A binder for this L,D-transpeptidase catalytic domain-containing protein from Bifidobacteriaceae faces a mixed chemical problem. The site sets aromatic and aliphatic side chains beside positive charges and exposed backbone, so covering its greasy parts risks burying polar groups without partners.

The target sequence is: MQVNVDLKKQRVYIYANNNLVYTMIVSSGMNNSTPKGDFRIGHRGYHFYNRTEGMGGDYWVGFIGAKYLFHSVPTRANFGDYIVEEAQKLGVPASHGCVRLSVPDANWFYTNIPDGTAVHIE

The starting binder, a nanobody, is: EVQLVESGGGLVQAGGSLRLSCAASGFTVSTNDMYWYRQAPGKEREWVAAILRDGRTYYADSVKGRFTISRDNSKNTVYLQMNSLKPEDTAVYYCNVFYRLGRDFFPDYWGQGTQVTVSS

Backbone model:
């Protein structure tokens, strides 16, 4: 299984056995802040909260440690407490480097993308 | 108190090499993910390389094959070996550490930076 992020198109493409099986609308980092290159999935969790930014995310999956993540549209402090204004930005760059997904897509990604999966970001 | 101090920057001809050092205090390098960033004049700060606590390394496409991140846990220091330098590598280089405790993500810490200038 392979994950390709296209920053220009704001899309994630998921491949299984070299076949495209899923396309997701995303929001990546503003000002080219999402790292480009080749990475591997290594960490995940149900929820995180960043006290400095006042925002969190659900269904997070790290592609560089626990710093750069795929995750749901932003939450407030608690799981499931989504910020509507931030969710409405999906499809254009809006984060500080992480890759935001719709809630259903974040859940699917968390559930189905194994640790060690190759990630390419261009 | 967490401190990161970069050194090893300087002026070098294109094609040359430099090794940057990041001396850390107030935390243990071997148990944390460590990062190098750079910021060229008039540009946004960009990620360059990472070494994770488990020893895995990652590189930005623009530096892959030319730069190597490493660490010496006995000296609590992270290095960036920079080979085949190009004028577009000219930037202030910053060392960074990112903390996570439980579900909470804390602010990261930055060094003061070290200037690297690559002349043609």
């Amino acid at each position: 299984m392979q994950v390709n992020v296209d920053l220009k198109k704001q899309r994630v493409y998921i491949y299984a056995n070299n076949n495209l099986v899923y396309t997701m609308i995303v929001s990546s980092g503003m000002n080219n802040s999402t790292p480009k290159g080749d990475f591997r999935i290594g960490h995940r969790g149900y929820h995180f909260y960043n006290r400095t930014e006042g925002m969190g995310g659900d269904y997070w999956v790290g592609f560089i440690g626990a710093k750069y993540l795929f995750h749901s549209v932003p939450t407030r402090a608690n799981f499931g407490d989504y910020i509507v204004e931030e969710a409405q930005k999906l499809g254009v760059p809006a984060s500080h480097g992480c890759v935001r997904l719709s809630v259903p897509d974040a859940n699917w990604f968390y559930t189905n993308i194994p640790d060690g999966t190759a990630v390419h970001i261009e | 108190e967490v401190q990161l101090v970069e050194s090893g920057g300087g002026l070098v001809q294109a094609g040359g090499s430099l090794r940057l050092s990041c001396a850390a205090s107030g935390f243990t390098v071997s148990t944390n993910d460590m990062y190098w960033y750079r910021q060229a004049p008039g540009k946004e700060r960009e990620w360059v390389a990472a070494i994770l606590r488990d020893g895995r390394t990652y590189y930005a496409d623009s530096v892959k094959g030319r730069f190597t991140i490493s660490r010496d846990n006995s000296k609590n220091t992270v290095y960036l070996q920079m080979n085949s330098l190009k004028p577009e590598d000219t930037a202030v280089y910053y060392c960074n550490v990112f903390y996570r405790l439980g579900r909470d993500f804390f602010p990261d810490y930055w060094g003061q930076g070290t200037q690297v200038t690559v002349s043609s």

All structures and effects here are computed, and none has been confirmed by experiment. Numbering runs sequentially along each chain, without an antibody numbering scheme. Every mutation is in the binder. Each variant is made from and compared with the baseline, the best design so far, and its mutations carry forward only if it becomes the new baseline.

Will the target be bound less tightly after mutating phenylalanine 98 to tyrosine, arginine 103 to asparagine and aspartate 104 to leucine, all in CDR3? Yes, less tightly, the prediction says. Tyr98 keeps the old contacts with target Ala66 and Lys67. Asn103 retains a backbone hydrogen bond to target Tyr49 but loses the arginine's bonds to His47 and the Ala77 backbone, while Leu104 merely rests against target Arg51, where aspartate formed a salt bridge. The combined loss of polar contacts may be the cost.

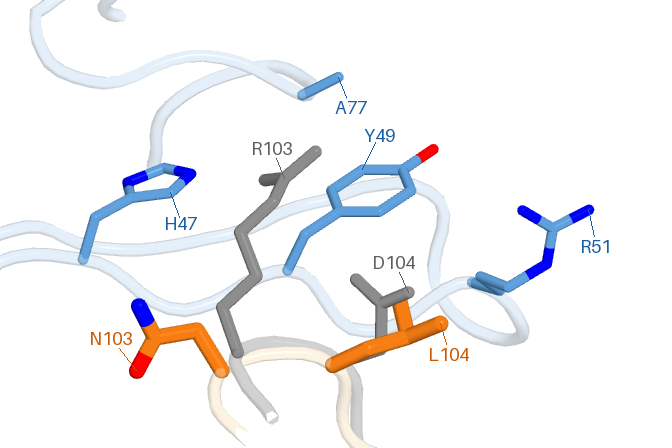
Arginine 103 to asparagine and aspartate 104 to leucine near target His47, Tyr49, Arg51 and Ala77, with old side chains gray, new ones orange and target residues blue. Here and below, any dashes link polar atoms that lie close in one sampled model; only those that persist from model to model count as bonds in the text.

Does mutating aspartate 33 to glutamate, leucine 101 to alanine and aspartate 104 to glycine impair binding? No, it improves predicted binding, and this variant becomes the baseline. In CDR1, Asp33 only grazed target Gly65 and Ala66. Glutamate, one carbon longer, lies against both and hydrogen bonds to the backbone of Ala66 and Lys67. That reach plausibly helps offset the lost salt bridge at position 104 and a lost backbone bond between binder Phe105 and target Tyr49. Position 101 has no lasting contact either way.

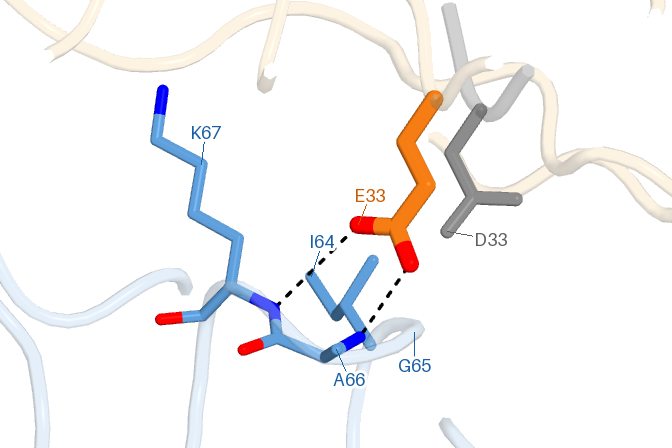
Aspartate 33 to glutamate beside target Ile64, Gly65, Ala66 and Lys67.

How do glutamate 33 to asparagine and glycine 104 to aspartate change binding? They severely erode predicted binding, leaving no reliable pose. Shorter and uncharged, asparagine may be unable to reproduce the glutamate's bonds to the target backbone, although the restored Asp104 could also contribute.

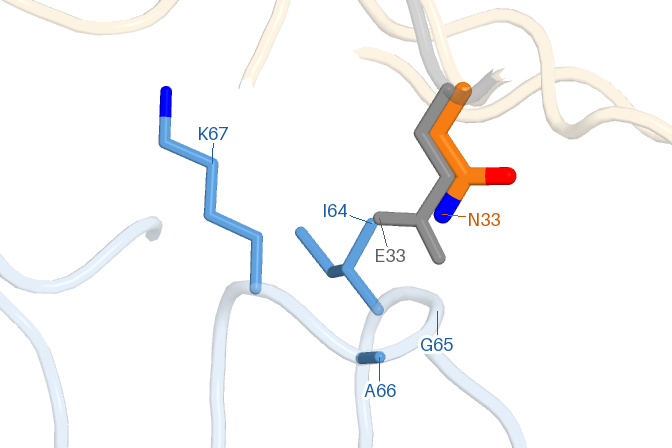
Glutamate 33 to asparagine, with the designs superimposed, near target Ile64 through Lys67.

What would you expect from tyrosine 35 to phenylalanine, asparagine 96 to isoleucine and phenylalanine 98 to leucine? Expect much weaker binding, with no dependable pose. All three original residues touch target Lys67: Tyr35 in CDR1 and Phe98 lie against it, and Asn96 hydrogen bonds to it. Removing a hydroxyl, an amide and a ring together probably leaves the lysine poorly accommodated.

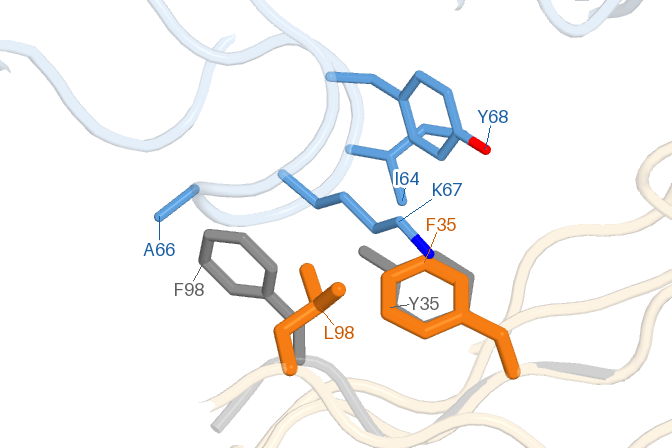
Tyrosine 35 to phenylalanine and phenylalanine 98 to leucine, with the designs superimposed, near target Ile64, Ala66, Lys67 and Tyr68.

Will the target be held less tightly after alanine 50 to threonine and aspartate 108 to alanine? Yes, far less tightly in the prediction, which finds no convincing pose. Alanine cannot make the salt bridge from Asp108 in CDR3 to target Lys67, and branched threonine may crowd the spot where Ala50 in CDR2 just brushes target Ile64.

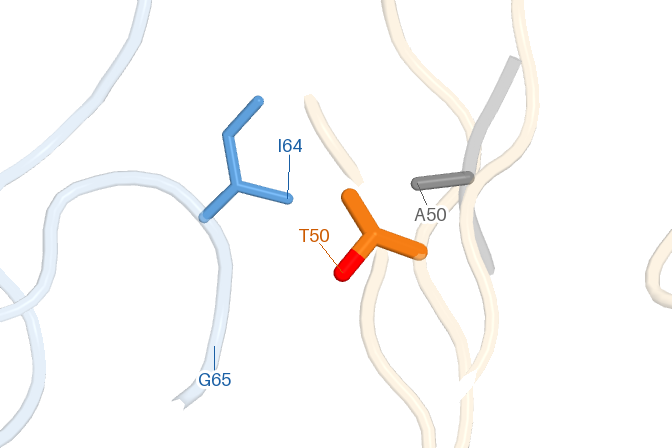
Alanine 50 to threonine beside target Ile64 and Gly65.

Do leucine 52 to serine and arginine 56 to lysine, both in CDR2, impair binding? Yes, predicted binding is badly impaired. Leu52 covered target Gly65, and Arg56 lay against target Arg40 despite their like charges. Neither replacement keeps a contact, and binder Tyr58 loses its hydrogen bond to the Arg40 backbone. Serine is probably too small to cover the surface that a glycine leaves open.

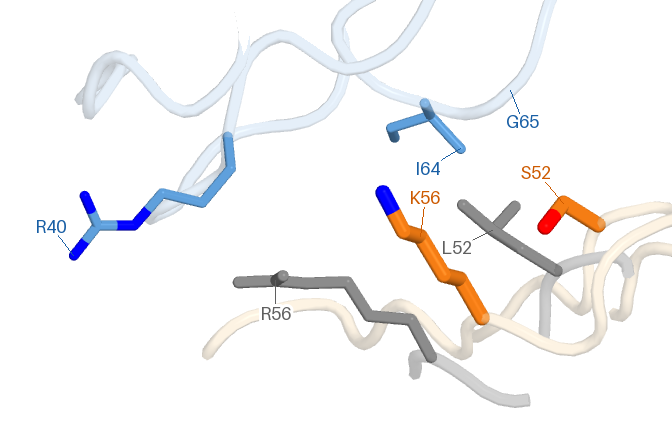
Leucine 52 to serine and arginine 56 to lysine near target Arg40, Ile64 and Gly65.

What happens to binding with tyrosine 35 to aspartate, arginine 56 to lysine and phenylalanine 98 to isoleucine? Predicted binding erodes sharply, and the binder docks differently. Asp35 gives up the tyrosine's contacts with target Ile64, Lys67 and Tyr68, Lys56 only skims target Lys36, and Ile98 ends up on target Gly42 and His43. The two rings may have been holding the original orientation.

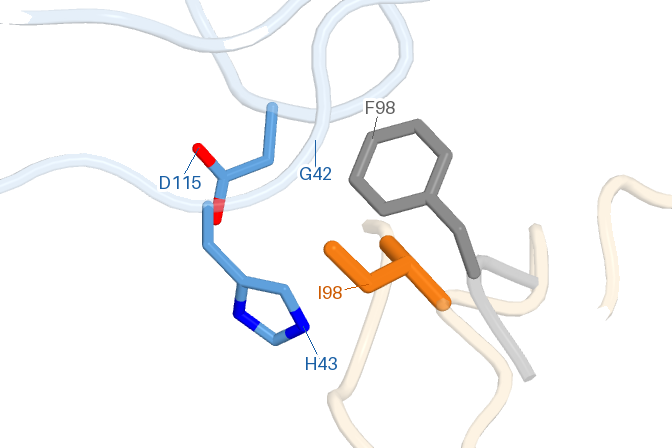
Phenylalanine 98 to isoleucine, with the designs superimposed, near target Gly42, His43 and Asp115.

What would you expect from arginine 56 to serine and phenylalanine 105 to glutamate? Expect stronger binding, probably, so this variant becomes the baseline. Ser56 removes a positive charge from beside target Arg40. Glu105 in CDR3 gives up packing on target Phe48 and brings a negative charge just within reach of Arg51. Better charge matching is a reasonable inference, though either mutation could be responsible. The bond from binder Tyr58 to Arg40 disappears again, so it seems dispensable.

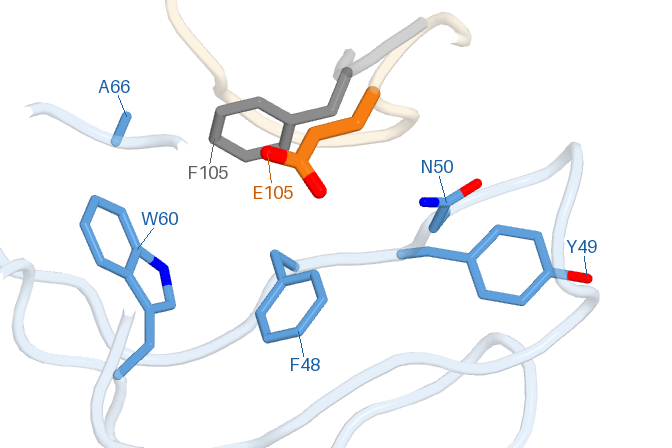
Phenylalanine 105 to glutamate near target Phe48, Tyr49, Asn50, Trp60 and Ala66.

Will the target be bound less tightly after leucine 52 to tyrosine and alanine 101 to valine? Yes, much less tightly, by prediction. Tyr52 still meets target Gly65, and Val101, like alanine, stays off the target. A salt bridge between binder Lys64 and target Asp38 is lost, but the contacts do not clearly explain so large a drop.

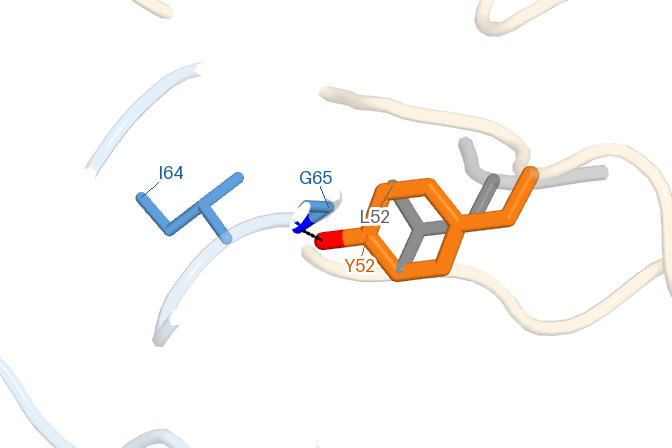
Leucine 52 to tyrosine beside target Ile64 and Gly65.

Do glutamate 33 to asparagine, phenylalanine 98 to glutamate and proline 107 to threonine impair binding? Yes, computed binding is heavily impaired. Asn33 loses the bond to the target Ala66 backbone, and position 107 remains out of contact. Glu98 does bond to the backbone of Ala66 and Lys67, but binder Tyr35 slips off target Ile64 and Tyr68, and binder Tyr37 loses its hydrogen bond to Lys67. The new bonds apparently cannot repay that disruption.

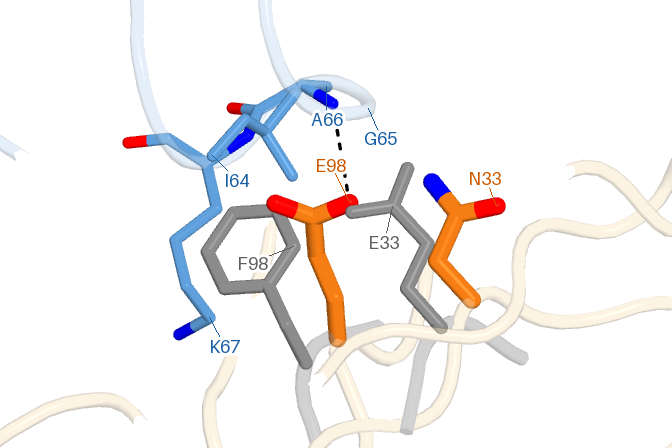
Phenylalanine 98 to glutamate and glutamate 33 to asparagine near target Ile64 through Lys67.

How is binding changed by tyrosine 35 to tryptophan, asparagine 96 to glycine and aspartate 108 to glutamate? It is predicted to fall steeply, with a shifted pose. Trp35 keeps target Lys67 and Tyr68 but loses Ile64, Gly96 drops the hydrogen bond to Lys67, and Glu108 brushes target Thr52 instead of the lysine. Framework contacts with target Asn31 and Pro35 also go, perhaps because the larger ring displaces the binder.

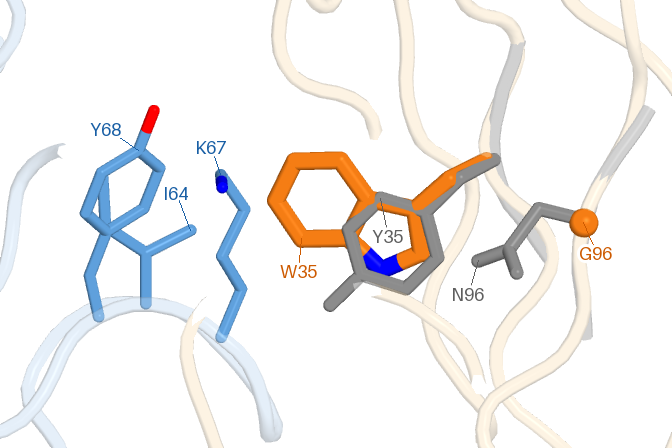
Tyrosine 35 to tryptophan and asparagine 96 to glycine, with the designs superimposed, near target Ile64, Lys67 and Tyr68.

What would you expect from phenylalanine 98 to leucine, alanine 101 to leucine and glutamate 105 to aspartate? Expect weaker binding, most likely. Asp105 gains a salt bridge with target Arg51, Leu101 grazes target Ala66, and Leu98 still touches Ala66 and Lys67. However, binder Tyr35 loses target Tyr68, and binder Tyr37 loses its bond to Lys67. The fit around the lysine seems to matter more than the added charge pair.

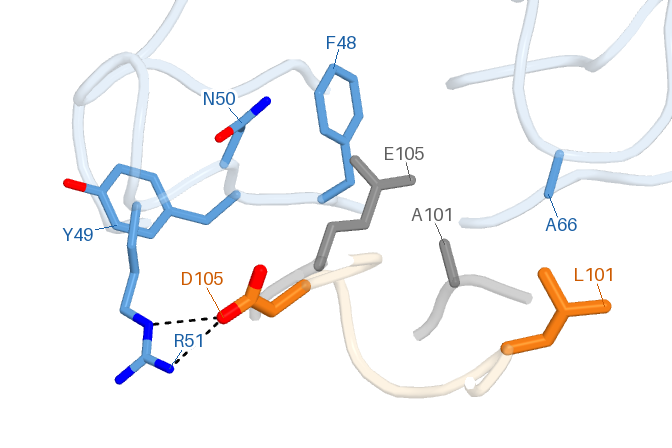
Glutamate 105 to aspartate and alanine 101 to leucine near target Phe48 through Arg51 and Ala66.

Will the target be held less tightly after tyrosine 35 to aspartate, glycine 104 to alanine and glutamate 105 to glutamine? Yes, far less tightly, and in a different modelled pose. Asp35 again only skims target Gly65, while positions 104 and 105 lose their light contacts around target Tyr49 and Arg51. A small carboxylate seems a poor substitute for the ring, even near a lysine.

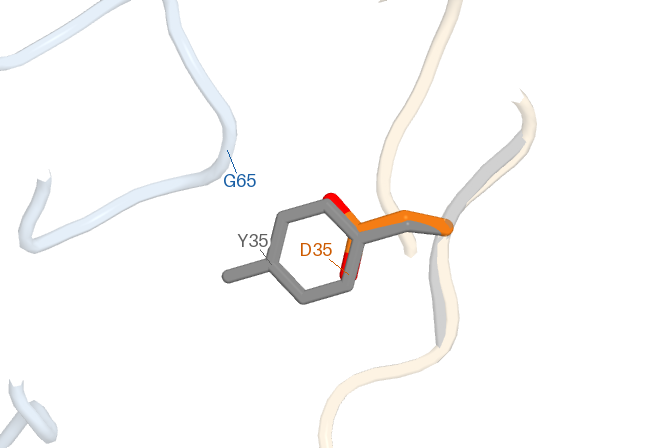
Tyrosine 35 to aspartate, with the designs superimposed, near target Gly65.

Do tyrosine 35 to glutamine, glycine 104 to aspartate and aspartate 108 to tyrosine impair binding? Yes, predicted binding is severely impaired, and no trustworthy pose emerges. The variant removes both a ring and a negative charge from around target Lys67 and gives up glycine's flexibility in CDR3. Any of these could contribute.

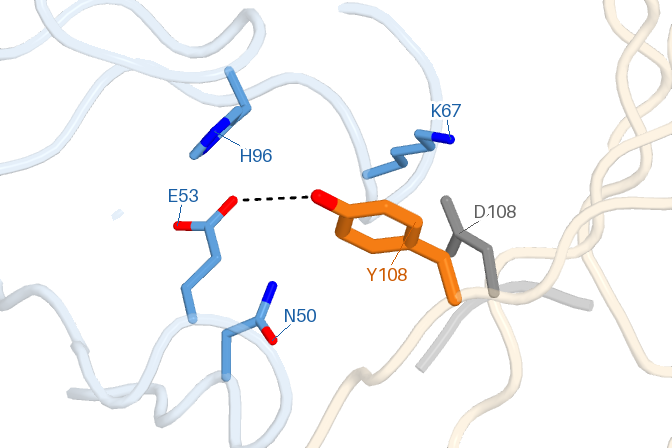
Aspartate 108 to tyrosine near target Asn50, Glu53, Lys67 and His96.

What do tyrosine 35 to glutamine and alanine 101 to asparagine do to binding? They greatly erode it in the prediction. Gln35 loses target Ile64 and hardly reaches Lys67 and Tyr68, and new contacts from binder Trp47 and Phe106 do not make up for it. Since position 101 touches nothing before or after, the missing ring is the likelier cause.

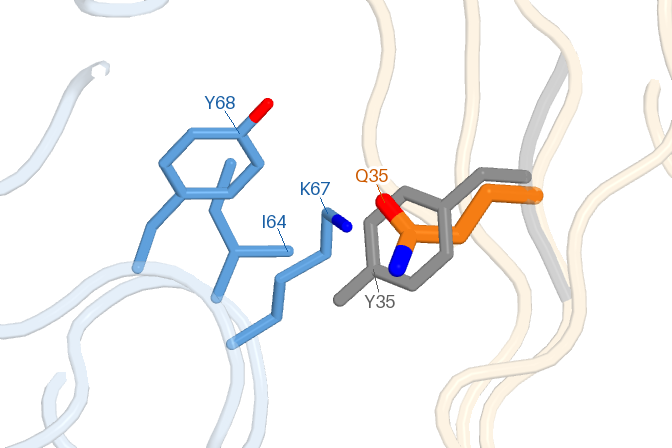
Tyrosine 35 to glutamine beside target Ile64, Lys67 and Tyr68.

What would you expect from leucine 52 to serine and glycine 104 to serine? Expect weaker binding. Ser52 again leaves target Gly65 uncovered, while Ser104 keeps a faint contact with target Tyr49 but not Arg51. This second decline with Ser52 suggests that the leucine's packing is useful.

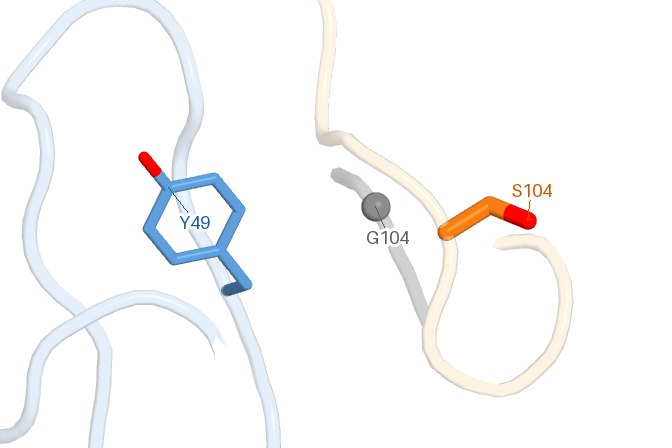
Glycine 104 to serine beside target Tyr49.

Will the target be bound less tightly after tyrosine 35 to asparagine, tyrosine 58 to lysine and aspartate 108 to isoleucine? Yes, much less tightly, with no credible pose predicted. The variant removes the ring against target Ile64, Lys67 and Tyr68, the CDR2 ring against target Phe39, and a charge near Lys67. Lys58 might also be repelled by target Arg40.

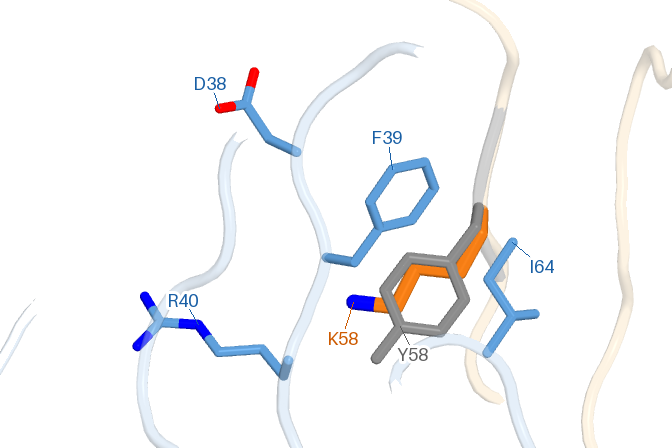
Tyrosine 58 to lysine, with the designs superimposed, near target Asp38, Phe39, Arg40 and Ile64.

Do threonine 31 to serine and proline 107 to alanine impair binding? No, they improve predicted binding, and both are kept. Position 31 in CDR1 stays off the target, while Ala107 now brushes target Asn50, Arg51 and Thr52. Binder Gly104 gains a backbone bond to target Tyr49, Glu105 settles against that tyrosine, and Tyr58 meets target Ile64, although the salt bridge to target Asp38 is lost. Removing proline's constraint may let CDR3 fit more closely, but neither mutation is tested alone.

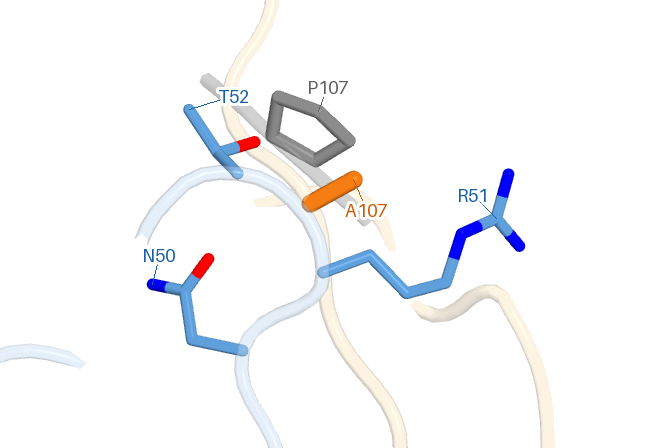
Proline 107 to alanine beside target Asn50, Arg51 and Thr52.

This last variant is the best overall and is predicted to bind far better than the starting design, with a confidently modelled interface. It carries the new residues Ser31, Glu33, Ser56, Ala101, Gly104, Glu105 and Ala107.

Its sequence is: EVQLVESGGGLVQAGGSLRLSCAASGFTVSSNEMYWYRQAPGKEREWVAAILRDGSTYYADSVKGRFTISRDNSKNTVYLQMNSLKPEDTAVYYCNVFYRAGRGEFADYWGQGTQVTVSS

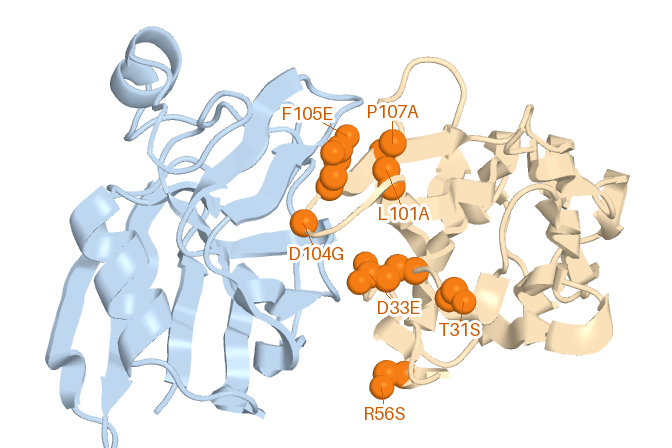
The final complex, with the target pale blue, the binder pale orange and side chains that differ from the start as orange spheres.

The predictions favor a binder built around target Ile64 through Tyr68, especially Lys67. Binder Tyr35 and Phe98 supply rings against the lysine, Tyr37 and Asn96 supply hydrogen bonds, and Asp108 supplies the opposite charge. Alongside them, the predictions favor a long acidic Glu33 reaching the target backbone, a medium-sized hydrophobic Leu52 over target Gly65, and aromatic Trp47 and Tyr58 against target Ile64.

At target Tyr49 through Thr52, they favor a CDR3 with small residues at 101, 104 and 107, backbone hydrogen bonds from Gly104 and Phe106, and Glu105 paired with target Arg51. They disfavor replacing Tyr35, even with another aromatic, losing the ring at 98, shortening Glu33 or removing the polar partners of Lys67, and a positive charge facing target Arg40 seems best avoided. Because every variant combines mutations, these preferences are inferences from recurring patterns.